The starting design is a nanobody (VHH) against the plasmid stabilization system protein ParE from Bacillota.

Target sequence: MSNSYKIVYYPVATEDIIGILDYISIDDPPVAYKLIDKINVSISSLALFLYKGTIPRDFYLNSKGYRMLIIDSYIVFYLVNDSSRIIEIMRVVSSRQNYKTFL

Starting nanobody: QVQLVESGGGLVQPGGSLRLSCAASGFTFSDYGMTWVRQAPGKGPEWIATISGYGNTYYDDSTKGRFTISRDNAKNTLYLQMTSLKPEDTALYYCAKLPQPAGRSGSLGDGYRGPGTQVTVSS

Modelled complex:
Amino acid sequence: MSNSYKIVYYPVATEDIIGILDYISIDDPPVAYKLIDKINVSISSLALFLYKGTIPRDFYLNSKGYRMLIIDSYIVFYLVNDSSRIIEIMRVVSSRQNYKTFL
Amino acid sequence: QVQLVESGGGLVQPGGSLRLSCAASGFTFSDYGMTWVRQAPGKGPEWIATISGYGNTYYDDSTKGRFTISRDNAKNTLYLQMTSLKPEDTALYYCAKLPQPAGRSGSLGDGYRGPGTQVTVSS
């Protein structure tokens, strides 16, 4: 009887986050850890704000029900599964990437 | 059993200040991010601020500079200091425990929110 939805990370989304941490940590570890903290907190808040993310303009992503939570220069792609009360974290990518090739 | 109990709300004039408290029990408070949210009648919930388990703070732009989130882990209490209050700040204010972030596991567990405390800003 939770007040919120359950958040589930796809394995690739977890690896996306680790990759961001590793990449930025080469030059600036405190910045990398602060960014990851912000990403994790923002994702966790989706349990209370299911539809906080914006709807993508891309027709295919929109038709699949994807939403985008934008955090600095990064995008969290997620789905809300109302029947199971689950939020599925699909990918975490840079806004500067051609992310349609990952999805 | 997770419990969150908000207090400190009330009627205040425009320009006034209030400090809200959220007493937490039933979980290891210091391990979790905590959030303040408000909801006015007929509107959806509005995020105000979050403080992570590491103590980092994040604010919505609409209240940034007027509201300050803080926590006292020794007292298991979350705070929201509000200043320069405006009539549009009138709402039910509640705190919420965020789910613990997943490392490489597939699942976070549940969040929880309290019942709220009413803040009314009116002359």

Every structure and outcome here is computed, and none is measured. Residues are numbered sequentially along each chain, not by an antibody scheme.

The nanobody's CDR2 lies against a target helix, where binder Ser52, Asn56 and Tyr58 all hydrogen-bond to target Asp37. CDR3 covers target Asn40, Ser44 and Ala47, and also reaches the target's N-terminus and its strand residue Tyr9. The binder's framework residues Val37, Pro45 and Trp47 gather around target Phe49. Each design below modifies the template, meaning the best design so far.

Binder Tyr58, in CDR2, hydrogen-bonds to target Asp37 and rests against target Lys38 and Val41. What does Y58H do?

Prediction: The design scores far below the template and has no reliable binding pose. The shorter histidine probably cannot reach the aspartate as the tyrosine hydroxyl does.

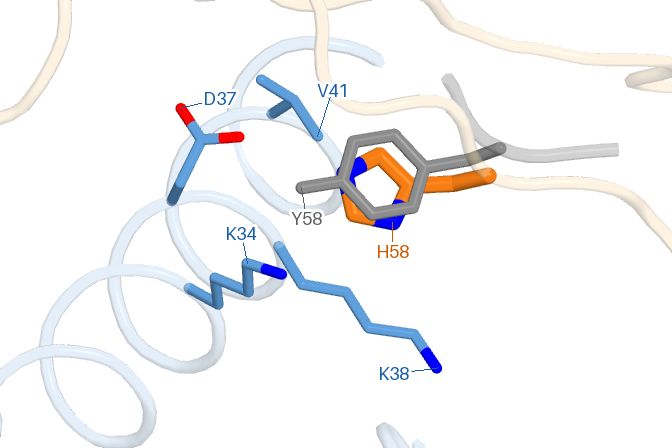
Y58H with the old side chain in gray, the new one in orange, and target Lys34, Asp37, Lys38 and Val41 in blue. Each close-up shows one of several predicted models, with close polar atoms joined by dashes; the text follows the consensus of the predictions, so the two can differ.

Binder Ser52, also in CDR2, hydrogen-bonds to the same aspartate. How does S52L fare?

Prediction: Computed binding goes down sharply, and the nanobody's placement becomes uncertain. Leucine has no hydroxyl to offer and may crowd the charged carboxylate with nonpolar bulk.

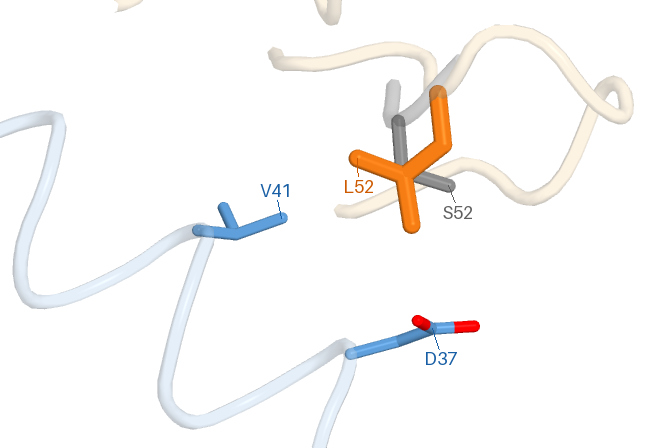
S52L beside target Asp37 and Val41.

In CDR3, the backbone of Gly111 hydrogen-bonds to target Ser4. What follows from G111H?

Prediction: Predicted affinity decreases greatly. No dependable complex emerges, but an imidazole ring may be too large for this spot.

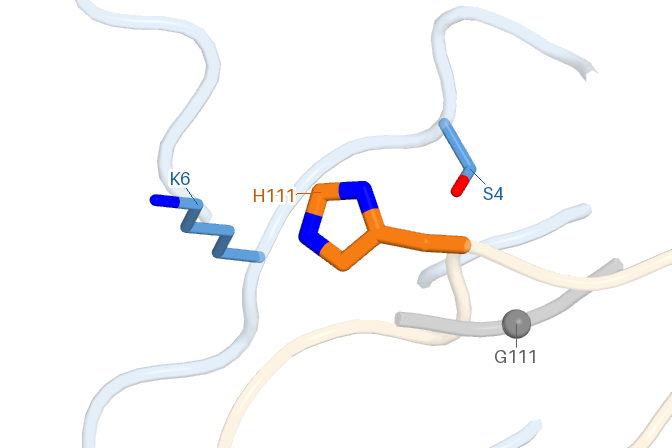
G111H near target Ser4 and Lys6.

Binder Thr50, in CDR2, leans on target Val41. What happens when T50D puts a charge there?

Prediction: The design scores about level with the template, and the substitution is not kept. Binder Asp50 hydrogen-bonds to target Ser45 and forms a salt bridge with target Lys52, which binder Trp47 now touches too. Contacts with target Val41, Phe49, Ser2 and Asn3 are lost, plausibly offsetting the gains.

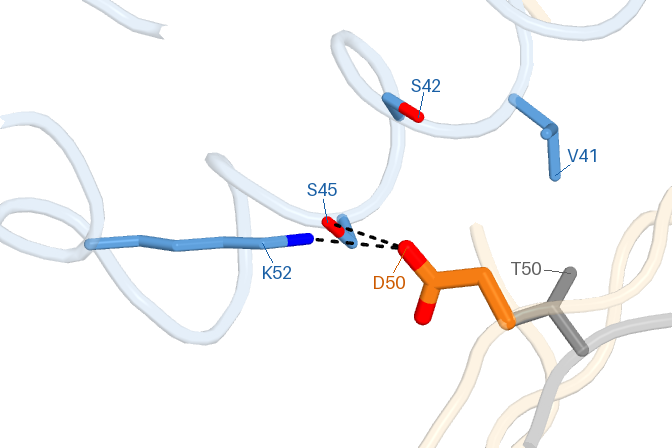
T50D among target Val41, Ser45 and Lys52.

In CDR3, Pro99 touches target Ser44 and Ala47, with a backbone hydrogen bond to the serine, while Pro101 touches target Asn40. How does P99L/P101I compare?

Prediction: It scores far below the template, without a convincing pose. The prolines may hold the loop in shape, though the two substitutions cannot be judged separately here.

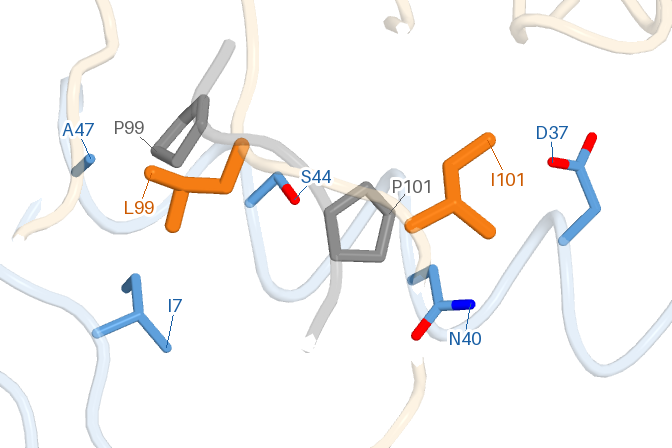
P99L/P101I with target Asn40, Ser44 and Ala47.

G111A adds a methyl group to the CDR3 glycine whose backbone bonds to target Ser4. What is the effect?

Prediction: Predicted affinity increases, and this design becomes the template. Binder Ala111 keeps the bond and now touches target Leu48, although binder Pro99 loses its hydrogen bond and binder Arg113 leaves target Asn3. A methyl seems to fit against the leucine in a space too tight for histidine.

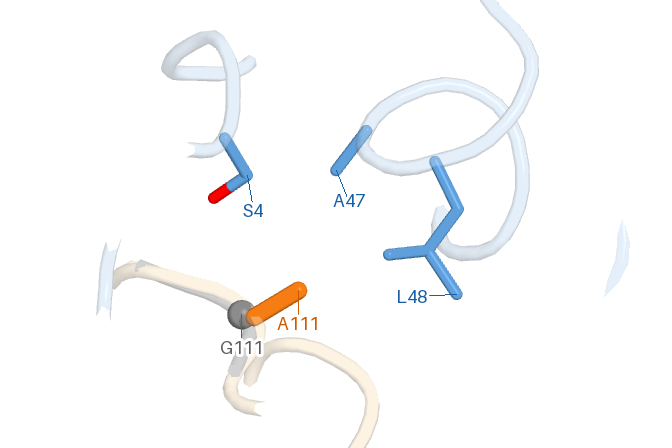
G111A with target Ser4, Ala47 and Leu48.

Binder Ser52 still hydrogen-bonds to target Asp37. What does a positive charge, S52R, do here?

Prediction: Computed binding goes down steeply, leaving no trustworthy pose. Arginine can pair with aspartate, but it is probably too long for a gap that serine already spans.

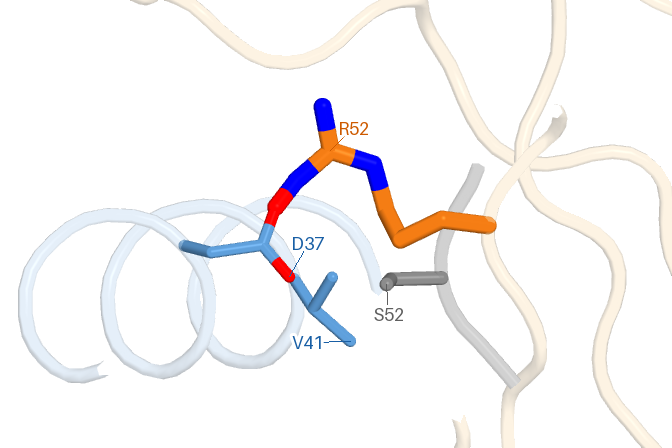
S52R next to target Asp37 and Val41.

What if S52H replaces that serine and its bond to target Asp37 with a polar ring?

Prediction: The design scores far below the template and cannot be placed with confidence. Histidine can donate a hydrogen bond, so size or geometry is the likelier obstacle.

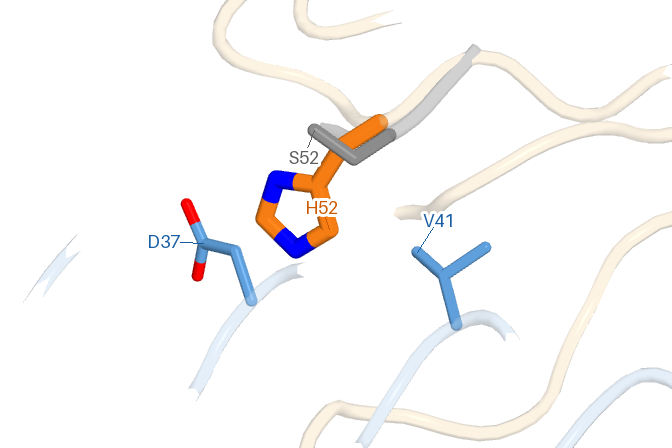
S52H alongside target Asp37 and Val41.

Binder Pro99 sits against target Ser44 and Ala47. How does the single CDR3 substitution P99Y turn out?

Prediction: Predicted affinity decreases markedly, and the binding mode is unresolved. Replacing this proline is costly on its own, perhaps because a large side chain fits poorly or the loop loses rigidity.

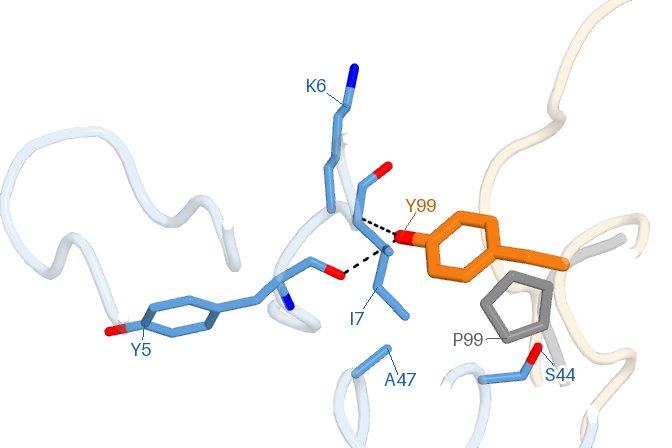
P99Y near target Ile7, Ser44 and Ala47.

CDR2 Asn56 hydrogen-bonds to target Asp37. CDR3 Asp110 hydrogen-bonds to target Ser2 and forms a salt bridge with target Lys6. What comes of N56Y/D110K?

Prediction: Computed binding goes up, and both substitutions enter the template. Binder Tyr56 lies against target Lys34 and Asp37, and binder Lys110 against target Ser4 and Lys6. Binder Pro99 regains its bond to target Ser44, and binder Pro101 its contact with target Asn40. Broader packing may outweigh the lost polar bonds, but neither substitution can be credited alone.

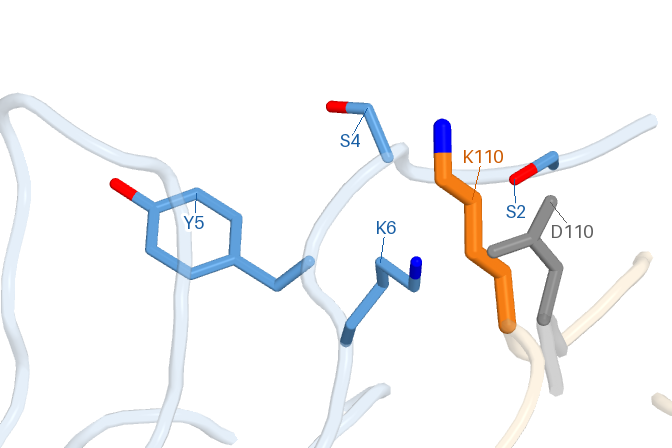
D110K with target Ser2, Ser4 and Lys6.

Binder Tyr58 spans target Asp37, Lys38 and Val41, and binder Pro101 meets target Asn40. Where does Y58K/P101M stand?

Prediction: It scores far below the template, with no credible pose. The Y58H result makes loss of the tyrosine a plausible cause, though removing the proline may contribute.

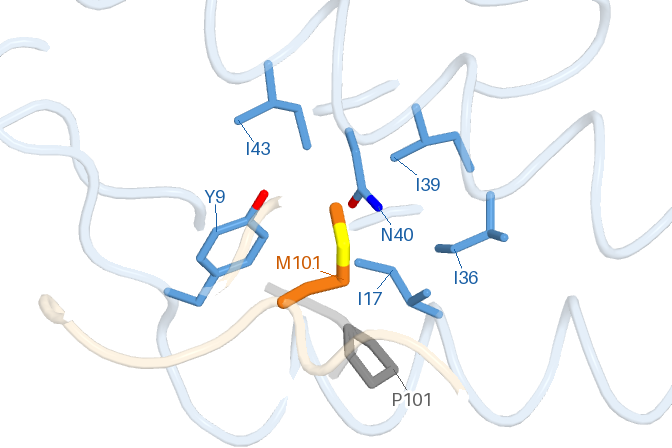
P101M, with the old binder laid onto the new pose, near target Tyr9, Ile36, Asn40 and Ile43.

Leu98, in CDR3, contacts target Ser44 and Leu48. What does the larger side chain of L98F bring?

Prediction: Predicted affinity decreases. Binder Phe98 touches target Val41, Ser44 and Ser45 but not Leu48, which also loses its contacts with binder Thr35 and Ala96. The backbone bond from binder Pro99 disappears as well, suggesting that the ring pushes its neighbors off the helix.

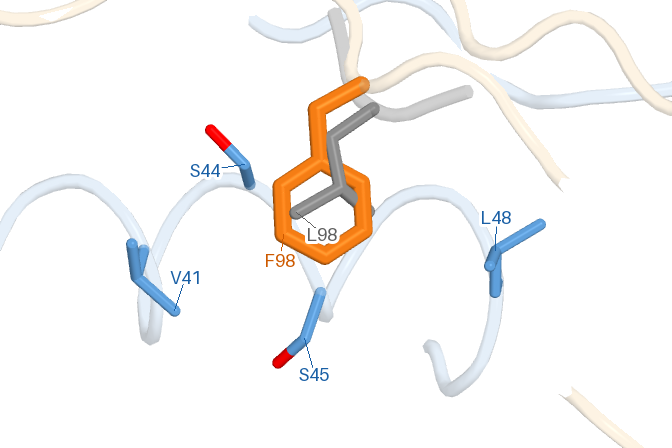
L98F among target Val41, Ser44, Ser45 and Leu48.

Leu108, in CDR3, rests on the target strand at Ile7 and Tyr9 and pairs backbone to backbone with that isoleucine. How does L108E fare?

Prediction: The design scores above the template and replaces it. Binder Glu108 only grazes target Lys6, while binder Ala111 recovers a backbone bond to target Ser4 that the previous template lacks. The loop may settle differently, but the contacts do not readily explain the gain.

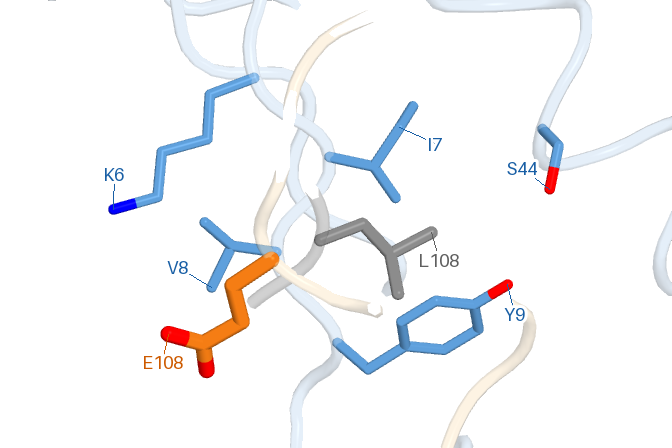
L108E near target Lys6, Ile7 and Tyr9.

Binder Tyr58 now hydrogen-bonds to target Asp37 and the backbone of target Lys38, while touching that lysine and target Val41. What happens when Y58F removes its hydroxyl?

Prediction: Computed binding goes down a long way. Binder Phe58 preserves the packing but makes neither hydrogen bond, and new binder contacts with target Met1 and Ser2 do not compensate. This points to the hydroxyl as a major contributor.

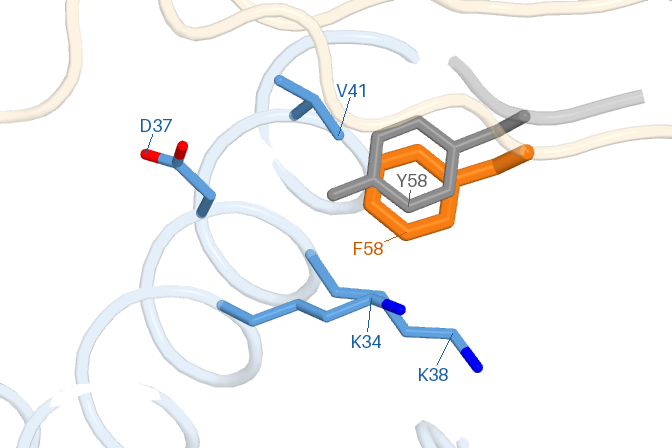
Y58F facing target Asp37, Lys38 and Val41.

Binder Ser52 retains its bond to target Asp37 in the present template. What does S52H do in this setting?

Prediction: Predicted affinity again decreases sharply, with no well-defined pose. The intervening substitutions apparently make no extra room for a ring.

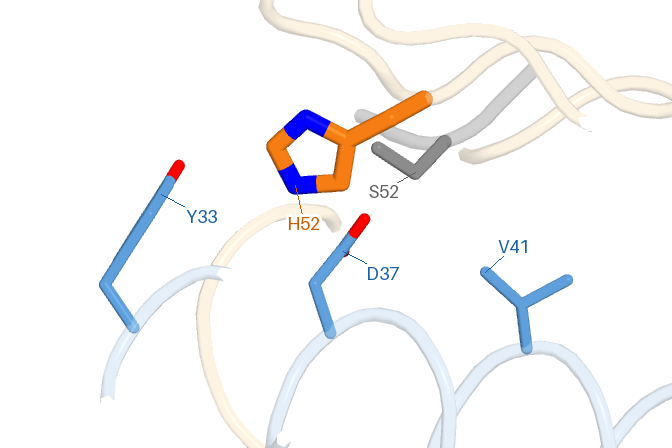
S52H with target Tyr33, Asp37 and Val41.

CDR2 Thr50 touches target Val41, whereas CDR3 Tyr112 has no consistent target contact. What is the result of T50A/Y112F?

Prediction: The design scores far below the template, and its pose is uncertain. Alanine may leave a gap that threonine or aspartate fills, or the tyrosine hydroxyl may support the nanobody's own structure. The pair does not distinguish these possibilities.

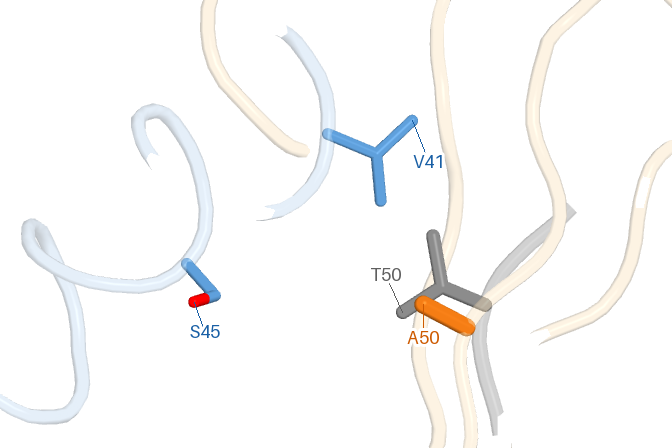
T50A beside target Val41 and Ser45.

CDR2 Tyr56 covers target Lys34 and Asp37, and CDR3 Gly109 shares a backbone hydrogen bond with target Ile7. How does Y56H/G109S compare?

Prediction: Computed binding goes down. Both positions keep their contacts, with binder His56 adding a hydrogen bond to target Asp37 and binder Ser109 touching target Lys6. Binder Ala111, however, loses its bond to target Ser4. The smaller ring or the loss of glycine's flexibility could be responsible.

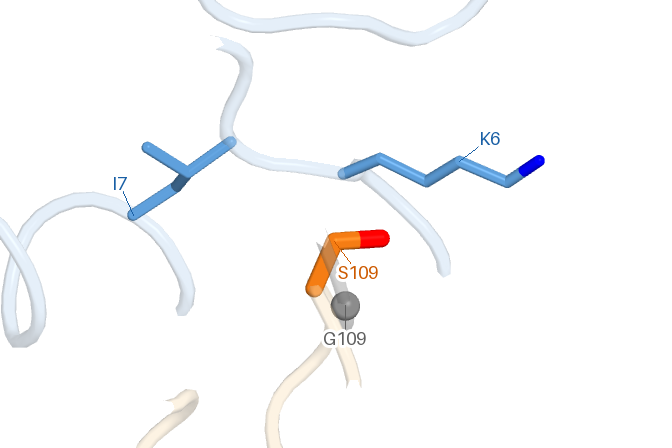
G109S next to target Lys6 and Ile7.

Y58W puts an indole in place of the binder tyrosine that bonds to target Asp37 and Lys38 and touches target Val41. What follows?

Prediction: Predicted affinity decreases greatly. Binder Trp58 lies against all three residues but hydrogen-bonds to none. As with phenylalanine, aromatic packing seems unable to replace a well-placed hydroxyl.

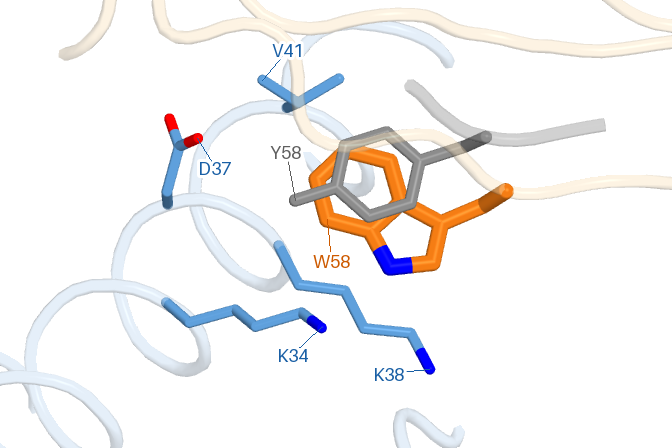
Y58W with target Asp37, Lys38 and Val41.

The best design overall carries N56Y/L108E/D110K/G111A. It scores far above the starting nanobody, and its interface is predicted with confidence.

Final nanobody: QVQLVESGGGLVQPGGSLRLSCAASGFTFSDYGMTWVRQAPGKGPEWIATISGYGYTYYDDSTKGRFTISRDNAKNTLYLQMTSLKPEDTALYYCAKLPQPAGRSGSEGKAYRGPGTQVTVSS

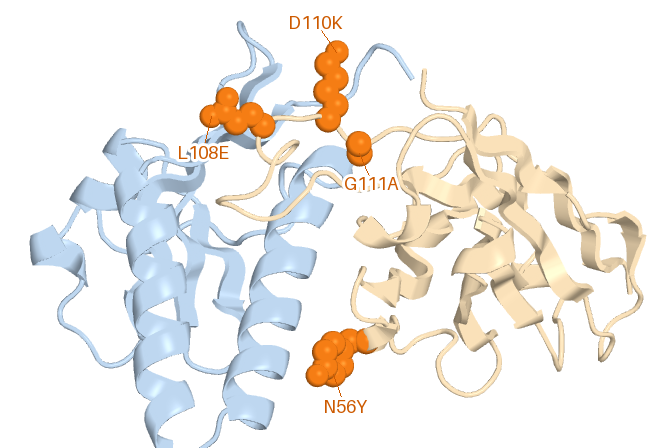
The final complex, with the target in pale blue, the binder in pale orange and the side chains that differ from the start as orange spheres.

Against this target, the predictions favor precise hydrogen bonding to its helix residue Asp37, supplied by a small serine at binder position 52 and a tyrosine at 58. Along the same helical stretch, they favor binder Leu98 and Pro99 over target Ser44, and the small methyl of binder Ala111 against target Leu48. Hydrophobic framework residues remain around target Phe49, though no substitution tests them. Binder Tyr56 and Lys110 are favored as a pair, and glutamate is preferred to leucine at binder position 108 for reasons that remain unclear.

The predictions argue against bulky side chains at binder positions 52 and 111, aromatic rings at 98 and 99, and loss of the hydroxyl at 58. An added salt bridge or hydrogen bond need not raise predicted affinity, particularly when contacts elsewhere are lost with it.